A leucine on a helix of ribose 5-phosphate isomerase from Clostridia lay at the centre of the site, flanked by hydrophobic and charged side chains. The binder facing it was a helical minibinder of 80 residues.

Target sequence: MLKIKGVNKINKYENIIMILCQYYEVNYEEFNKLLKKREKSYLTVLLMKKFRCLNSEGLKEKLGIISNRSLHYKIKIAEEKILINKKFRDEYFELEEKIKENLKNA

Starting binder sequence: MSEAEEKAEYRFLRRQLIDFFGKALLQIYAYIKQGVSGDEIRKWIEAVEAIALQYPESLREDVEFIMFVFRKRVRDAEEQ

Predicted complex (target, then binder):
């Protein structure tokens, strides 16, 4: 037995990761490297908060952080970026819409 | 109005709302640096928020979210 055929058993957290990989045109390993950079980690955390996935197993490891304090700090920074950084804001809302559309079709 | 037109209008208004609050936040930072009194800053905040209340009901959740974040950032800046 070996594989997940299609995506029908993938939880919401994994669906968001898949959509992010598609959006940035990267595979899982490349995405993990991308998340270790600060900019994509802020955007990813805010999306995970929006869709109630902050407690998902493995998220902190993917982000390269060890504490909830660090997670909340990233959320704080991401929220400010929504207000003052047009590029970050536009990217967030584009991804938010894609995720909503995917979940609606599930 | 079509669903596509409603969605485009929503995105346009949301972008405008957030850009407005971003500019307002930067102006508040400038007022704080200039030593403007807290009472004058509060009047400015009230005016900014009054404009936000004129946005359509379709953006109610966005207005509430952005005002919450805006107030939090202003409070943090004033405590410096």
């Amino acid at each position: 037995m070996l594989k997940i055929k299609g995506v029908n058993k993938i939880n919401k957290y994994e669906n968001i990761i898949m959509i992010l990989c598609q959006y940035y045109e990267v595979n899982y390993e490349e995405f993990n490297k991308l998340l270790k950079k600060r900019e994509k980690s802020y955007l990813t955390v805010l999306l995970m908060k929006k869709f109630r996935c902050l407690n998902s197993e493995g998220l902190k490891e993917k982000l390269g952080i060890i504490s909830n304090r660090s997670l909340h700090y990233k959320i704080k920074i991401a929220e400010e970026k929504i207000l003052i950084n047009k590029k970050f804001r536009d990217e967030y809302f584009e991804l938010e819409e894609k995720i909503k559309e995917n979940l609606k079709n599930a | 109005m079509s669903e596509a037109e409603e969605k485009a209008e929503y995105r346009f208004l949301r972008r405008q709302l957030i850009d407005f609050f971003g500019k307002a936040l930067l102006q508040i930072y400038a007022y704080i640096k200039q030593g403007v009194s807290g009472d004058e800053i509060r009047k400015w905040i009230e005016a900014v928020e009054a404009i936000a209340l004129q946005y359509p009901e379709s953006l109610r959740e966005d207005v509430e979210f952005i005002m919450f974040v805006f107030r939090k950032r202003v409070r943090d800046a004033e405590e410096q």

All structures and effects on binding described here came from computation, not from measurement.

In the starting complex, that leucine, target L83, was covered by binder I18 and L25 from helix 1 and I66 and V69 from helix 3. Salt bridges lay to either side, joining helix 1 to target K86, E96 and E97, and helix 3 to target K76 and E79. Each variant was compared with its parent sequence, the best design up to that point.

## Variant 1: position 70

As a result of changing F to W at position 70, predicted affinity decreased. Binder F70, on helix 3, had only grazed target L83, and the tryptophan variant could not be placed reliably on the target. The larger ring may have been difficult to accommodate there. The parent sequence was retained.

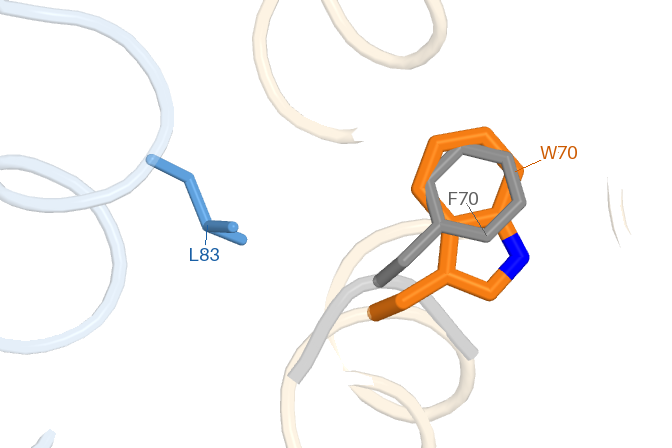
F to W at binder position 70 beside target L83, with the old side chain in gray, the new one in orange and target residues in blue. Only one of the repeated predictions is pictured each time, with dashes for its possible hydrogen bonds; only those that persist from model to model count as bonds in the text.

## Variant 2: position 72

The K to R substitution at position 72 enhanced predicted affinity for the target. On helix 3, arginine preserved the salt bridge that lysine had made with target E79 and also lay against target K76. Elsewhere, binder Y29 gained a hydrogen bond to target E80, while binder R73 stopped packing against K76. The longer reach and broad guanidinium group of arginine probably let it engage neighbouring turns of the target helix. R72 was carried forward.

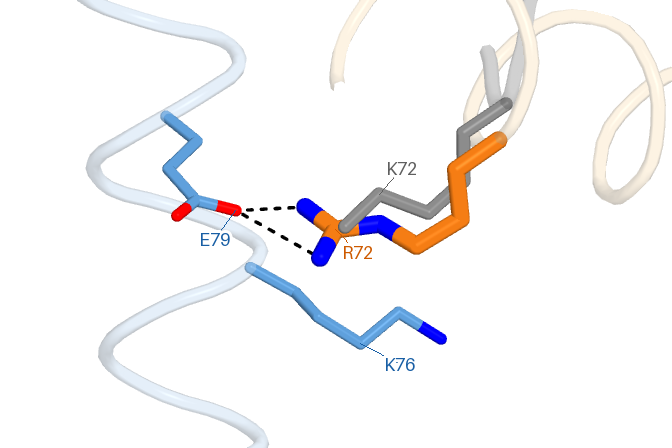
K to R at binder position 72, with target K76 and E79.

## Variant 3: position 76

The binder was changed from D to P at position 76, with essentially no net effect on modelled binding. Proline gave up the salt bridge between this helix 3 position and target K76, but binder R73 also ceased to sit near the like charge of K76. These effects may have offset each other, or the bridge may have contributed little. D76 was kept.

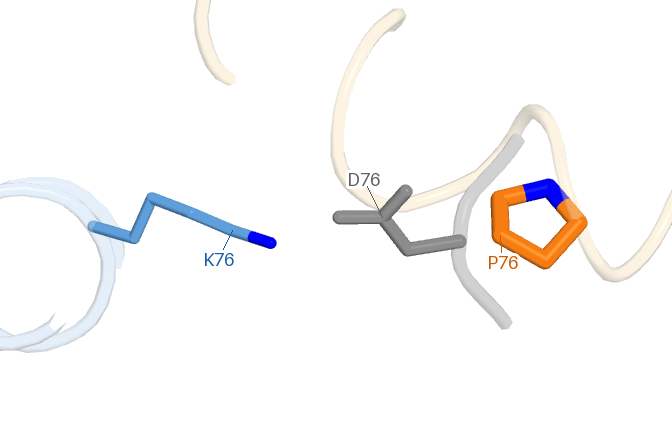
D to P at binder position 76, with target K76.

## Variant 4: position 70

In terms of predicted binding, F to I at position 70 made the binder far superior to the parent sequence. Isoleucine, like phenylalanine, made only marginal contact with target L83, and the differences appeared around it. Binder L25 gained packing against target E80 and I84, binder V69 reached E80, and binder R73 was no longer close to the positive charge of target K76. The smaller side chain plausibly allowed helices 1 and 3 to settle more closely onto the target. I70 joined R72 in the parent sequence.

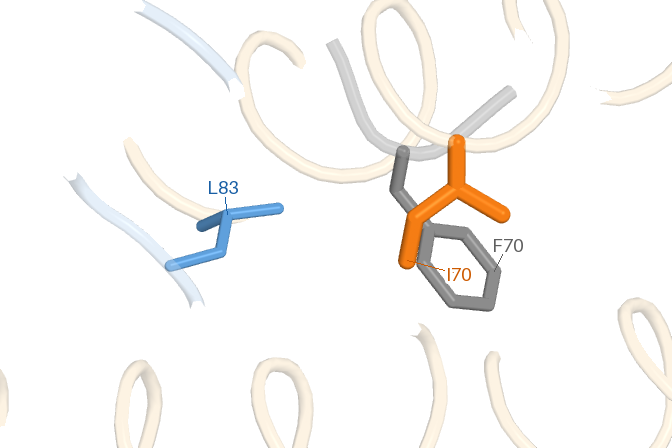
F to I at binder position 70, with target L83.

## Variant 5: position 21

When F was changed to L at position 21, computed binding went down. Neither residue at this helix 1 position made a persistent contact with the target, so the contacts did not explain the loss. The aromatic ring may have supported the binder's own fold, and it was retained.

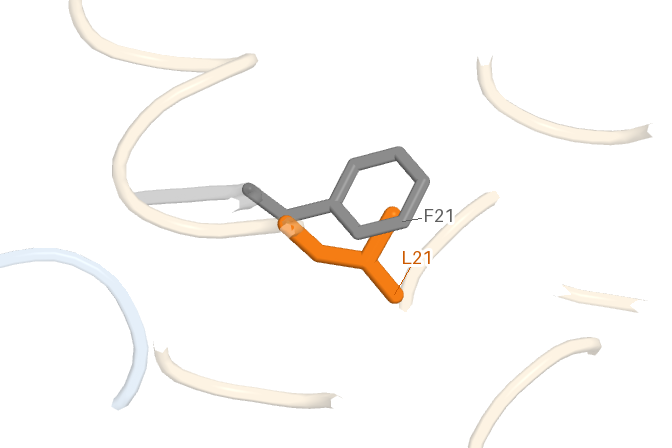
F to L at binder position 21, with no target residue near enough to be drawn.

## Variant 6: position 69

V to M at position 69 pushed predicted binding sharply downward. The valine, on helix 3, had nestled against target E79, E80 and L83, whereas methionine yielded no dependable arrangement of the complex. A long, flexible side chain was probably a poor fit for a space filled by a short, branched one. The substitution was discarded.

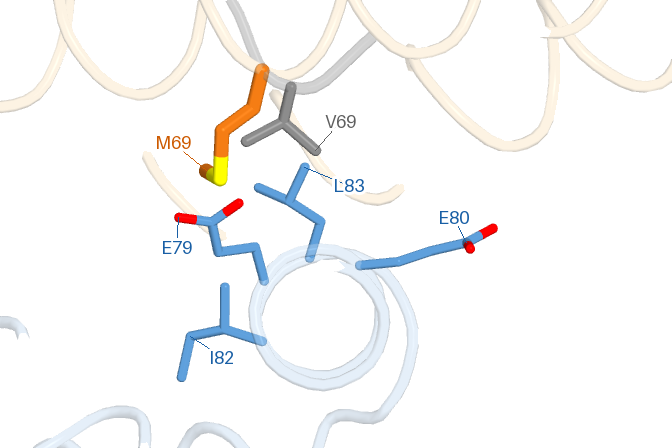
V to M at binder position 69, with target E79, E80, I82 and L83.

## Variant 7: position 47

After A was changed to T at position 47, predicted affinity roughly held. This position lay on helix 2, and neither alanine nor the larger, more polar threonine engaged the target in a sustained way. The parent sequence was unchanged.

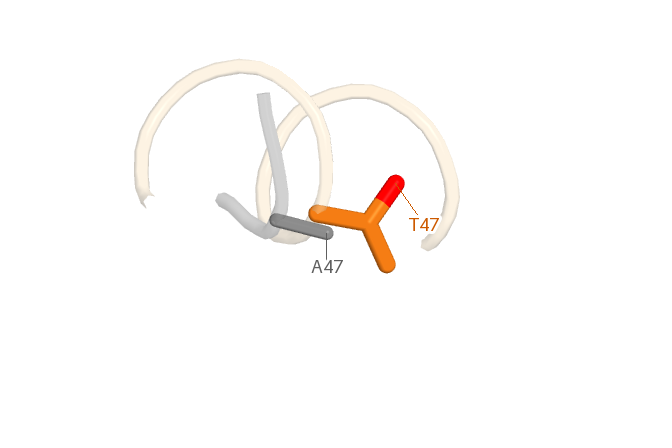
A to T at binder position 47, with no target residue in drawing range.

## Variant 8: position 22

The G to V substitution at position 22 greatly reduced modelled affinity. The glycine, on helix 1, had brushed target L83 and I84; valine brushed L83 and R89, and the binder shifted on the target. Binder I18 lost its packing against target L83, binder L25 lost target E80, and binder D19 lost the salt bridge it had by then formed with target R89.

The shift brought binder R11 against target E97 and paired binder E61 with target K50, but also put binder D62 near the like charge of target E96. Having no side chain, glycine probably permitted a close approach that valine obstructed. G22 was kept.

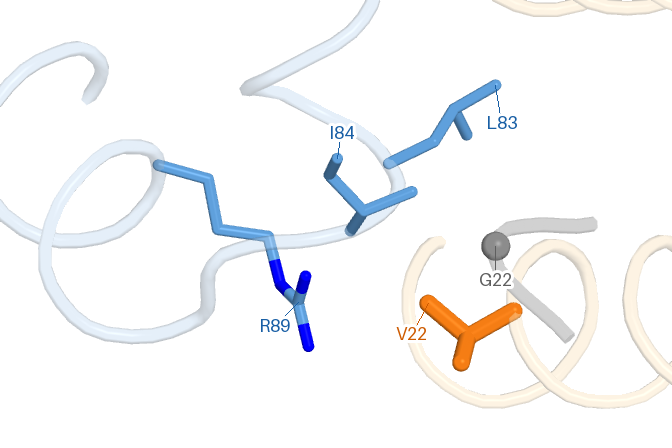
G to V at binder position 22, with target L83, I84 and R89.

## Variant 9: position 72

The binder was changed from R to E at position 72, and a severe impairment of predicted binding followed. Glutamate still rested against target K76, but placed a negative charge beside target E79, where arginine had formed a salt bridge. Binder L25 lost its packing with target E80 and L83, and binder V69 with E80, while binder R14 and R73 came near the like charges of target K100 and K76, respectively. Repulsion at E79 may have loosened the wider interface. R72 remained.

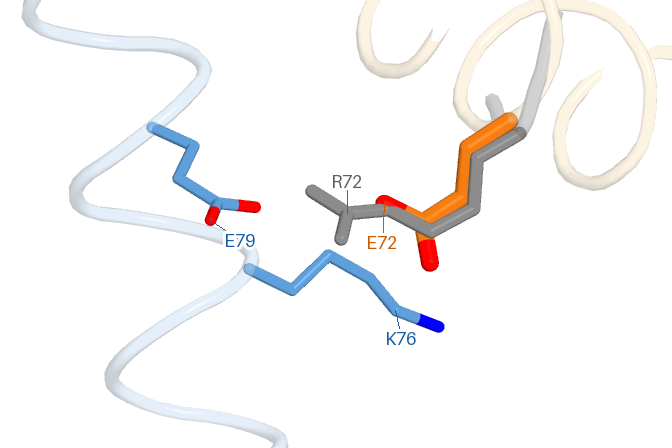
R to E at binder position 72, with target K76 and E79.

## Variant 10: position 72

For binding the target, R to N at position 72 was predicted to make the binder far inferior to the parent sequence. The short, neutral asparagine kept hold of neither target K76 nor E79. Binder L25 and V69 again lost target E80, and binder R14 and R73 again approached target lysines. Losing the reach and charge of arginine thus seemed damaging even without an added negative charge. The variant was set aside.

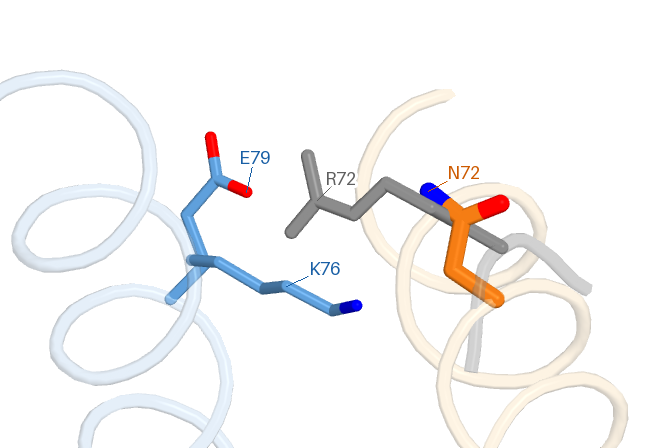
R to N at binder position 72, with target K76 and E79.

## Variant 11: position 73

When R was changed to K at position 73, expected binding went down. Lysine maintained the salt bridge from helix 3 to target E80 but no longer packed against that residue. Binder I66 also lost target L83, although binder R15 and F65 gained contact with target F93 and I82, respectively. In this parent sequence the losses apparently outweighed the gains, and R73 was retained.

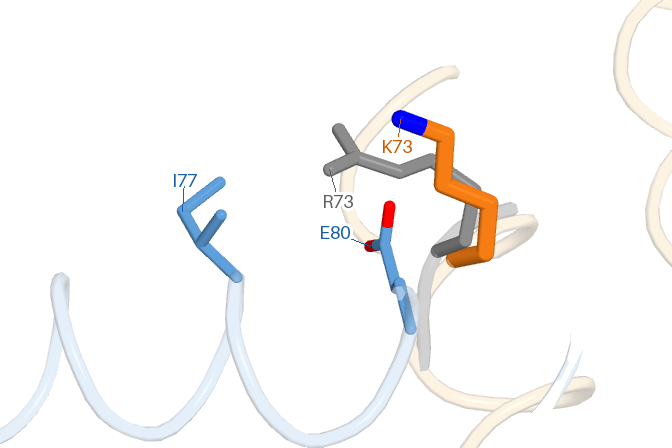
R to K at binder position 73, with target I77 and E80.

## Variant 12: position 23

K to A at position 23 moved predicted binding in neither direction to any real extent. Although it lay on helix 1, the lysine had no lasting partner on the target, and neither did alanine, which suggested that its charge was dispensable. The substitution was not carried forward.

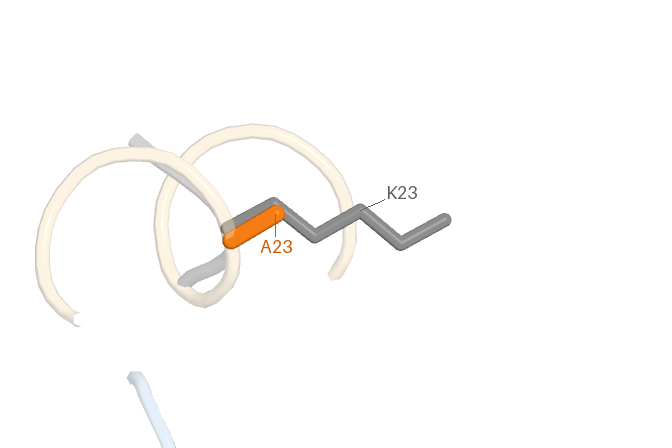
K to A at binder position 23, with no target residue close enough to show.

## Variant 13: position 72

As a result of changing R to P at position 72, computed affinity decreased steeply. The contacts with target K76 and E79 disappeared, as did the packing of binder L25 against target L83 and binder V69 against target E80. Proline may have distorted helix 3, but loss of the E79 salt bridge, shared with the glutamate and asparagine variants, offered the simpler explanation. R72 stayed.

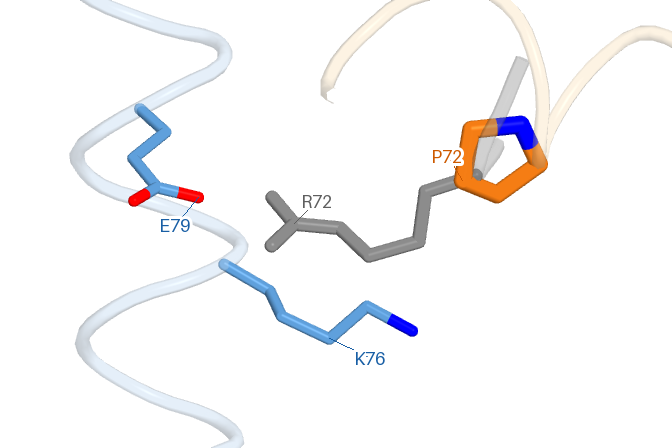
R to P at binder position 72, with target K76 and E79.

## Variant 14: position 14

The R to K substitution at position 14 was about neutral with respect to predicted affinity. Both residues extended from helix 1 to lie against target F93, presumably because either could offer an aliphatic stem to the ring. Binder V69 lost its packing with target L83 at no evident cost. R14 was kept.

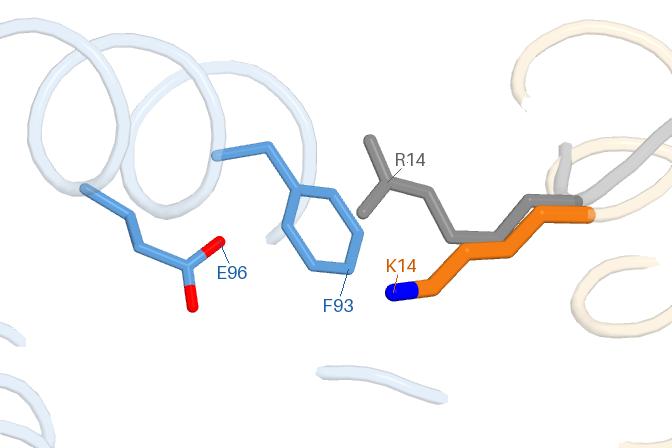
R to K at binder position 14, with target F93 and E96.

## Variant 15: position 18

The binder was changed from I to Y at position 18, and an enhancement of modelled binding followed. From helix 1, isoleucine had contacted target L83, R89 and F93. Tyrosine preserved these contacts and extended to target I82, against which binder F65 now also packed. The aromatic ring probably covered this broad, largely hydrophobic patch more completely. Y18 entered the parent sequence alongside I70 and R72.

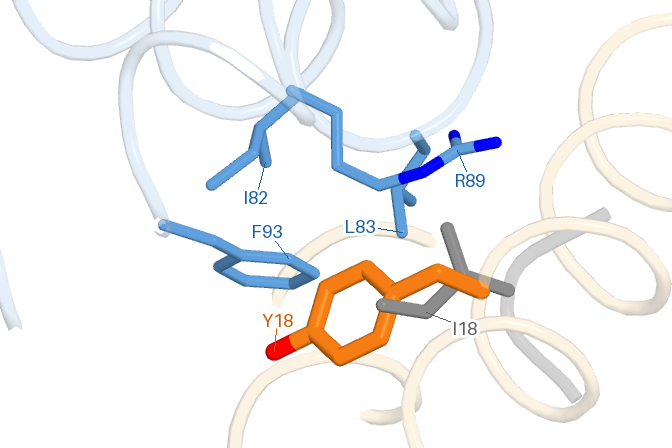
I to Y at binder position 18, with target I82, L83, R89 and F93.

## Variant 16: position 73

In terms of predicted binding, R to K at position 73 left the binder on par with the parent sequence, which now contained Y18. Unlike in variant 11, lysine kept both the packing and the salt bridge with target E80. The cost of this substitution therefore appeared to depend on the surrounding interface. R73 was retained.

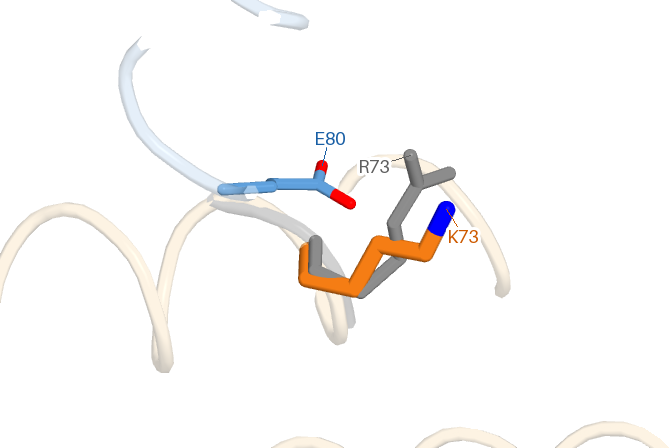
R to K at binder position 73, with target E80.

## Variant 17: position 76

When D was changed to T at position 76, computed binding stayed about level. The uncharged threonine lost the salt bridge to target K76 and formed nothing stable in its place, which suggested that this ion pair contributed little. The parent sequence stood.

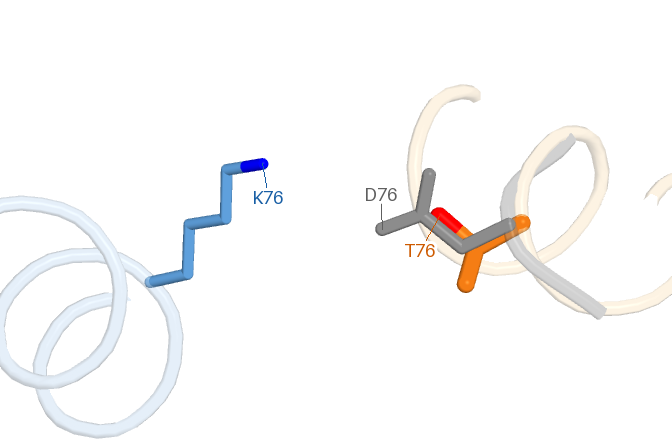
D to T at binder position 76, with target K76.

## Variant 18: position 44

W to F at position 44 pushed expected binding neither appreciably up nor down. Neither aromatic residue on helix 2 was in regular contact with the target, and phenylalanine may have served any structural role adequately. W44 was kept.

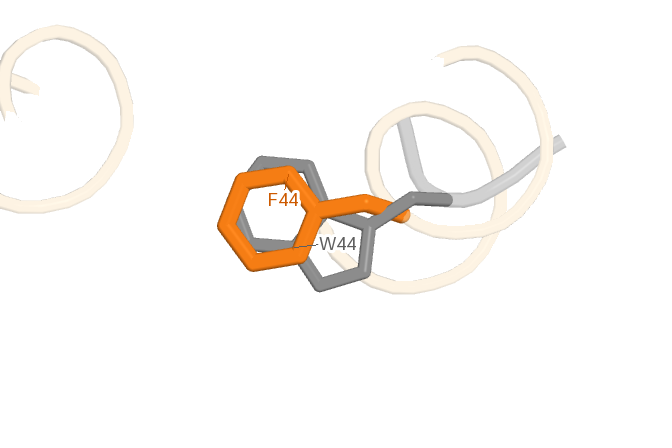
W to F at binder position 44, with no target residue near enough to appear.

## Variant 19: position 76

After D was changed to L at position 76, predicted affinity broadly held. Leucine could not form the salt bridge with target K76 and found no consistent contact of its own. Together with proline and threonine, it pointed to a tolerant position, perhaps because an ion pair exposed to water yields little net benefit. The substitution was not adopted.

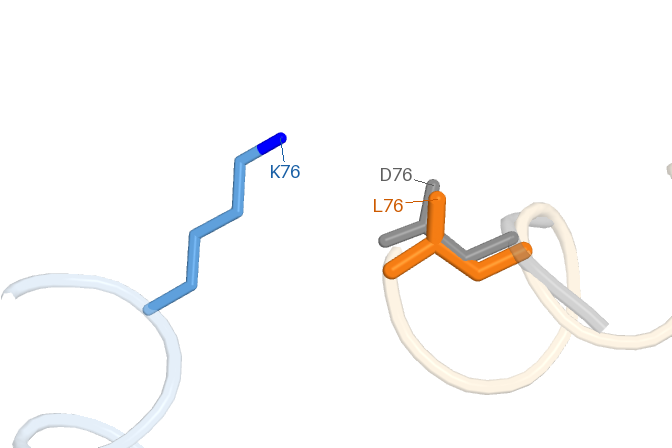
D to L at binder position 76, with target K76.

## Final design and preferences of the site

The best design overall was variant 15: MSEAEEKAEYRFLRRQLYDFFGKALLQIYAYIKQGVSGDEIRKWIEAVEAIALQYPESLREDVEFIMFVIRRRVRDAEEQ

It combined I to Y at position 18, F to I at position 70 and K to R at position 72. It was predicted to bind far better than the starting design, and its interface was modelled with confidence.

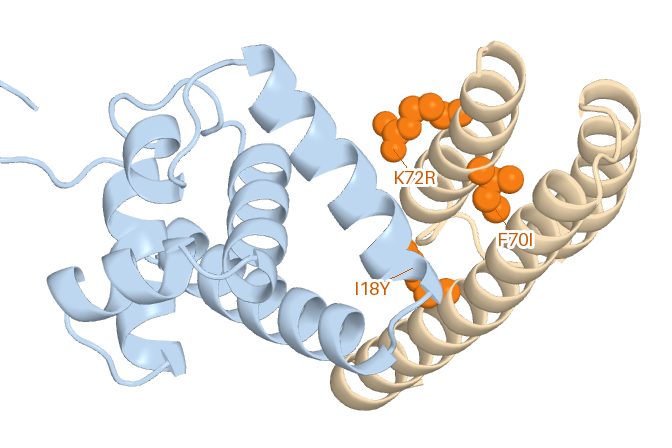
The whole final complex, with the target in pale blue, the binder in pale orange and the side chains that differ from the start as orange spheres.

The predictions favored close hydrophobic coverage of target L83 and its neighbours. Binder Y18, L25, I66 and V69 surrounded L83, while binder L25, L26 and Y29 covered target I84, and binder Y18 and F65 met target I82. Added bulk helped at position 18, where tyrosine spanned the patch from target I82 to F93. Compact residues were preferred elsewhere: glycine over valine at position 22, valine over methionine at 69, and isoleucine over either aromatic residue tried at 70.

Around this centre, the predictions favored positive charges facing the target's glutamates. The clearest preference was for arginine at position 72, opposite target E79, where lysine was poorer and glutamate, asparagine and proline were far poorer. Arginine was also the safer choice at position 73, opposite target E80. Binder R11 and R14 paired with target E97 and E96, with lysine acceptable at 14, and binder D19 paired with target R89. Binder positions 23, 44, 47 and 76 tolerated the substitutions tried. The changes to avoid, according to the predictions, were added bulk at positions 22, 69 and 70, leucine in place of F21, and loss of the long, basic side chain at position 72.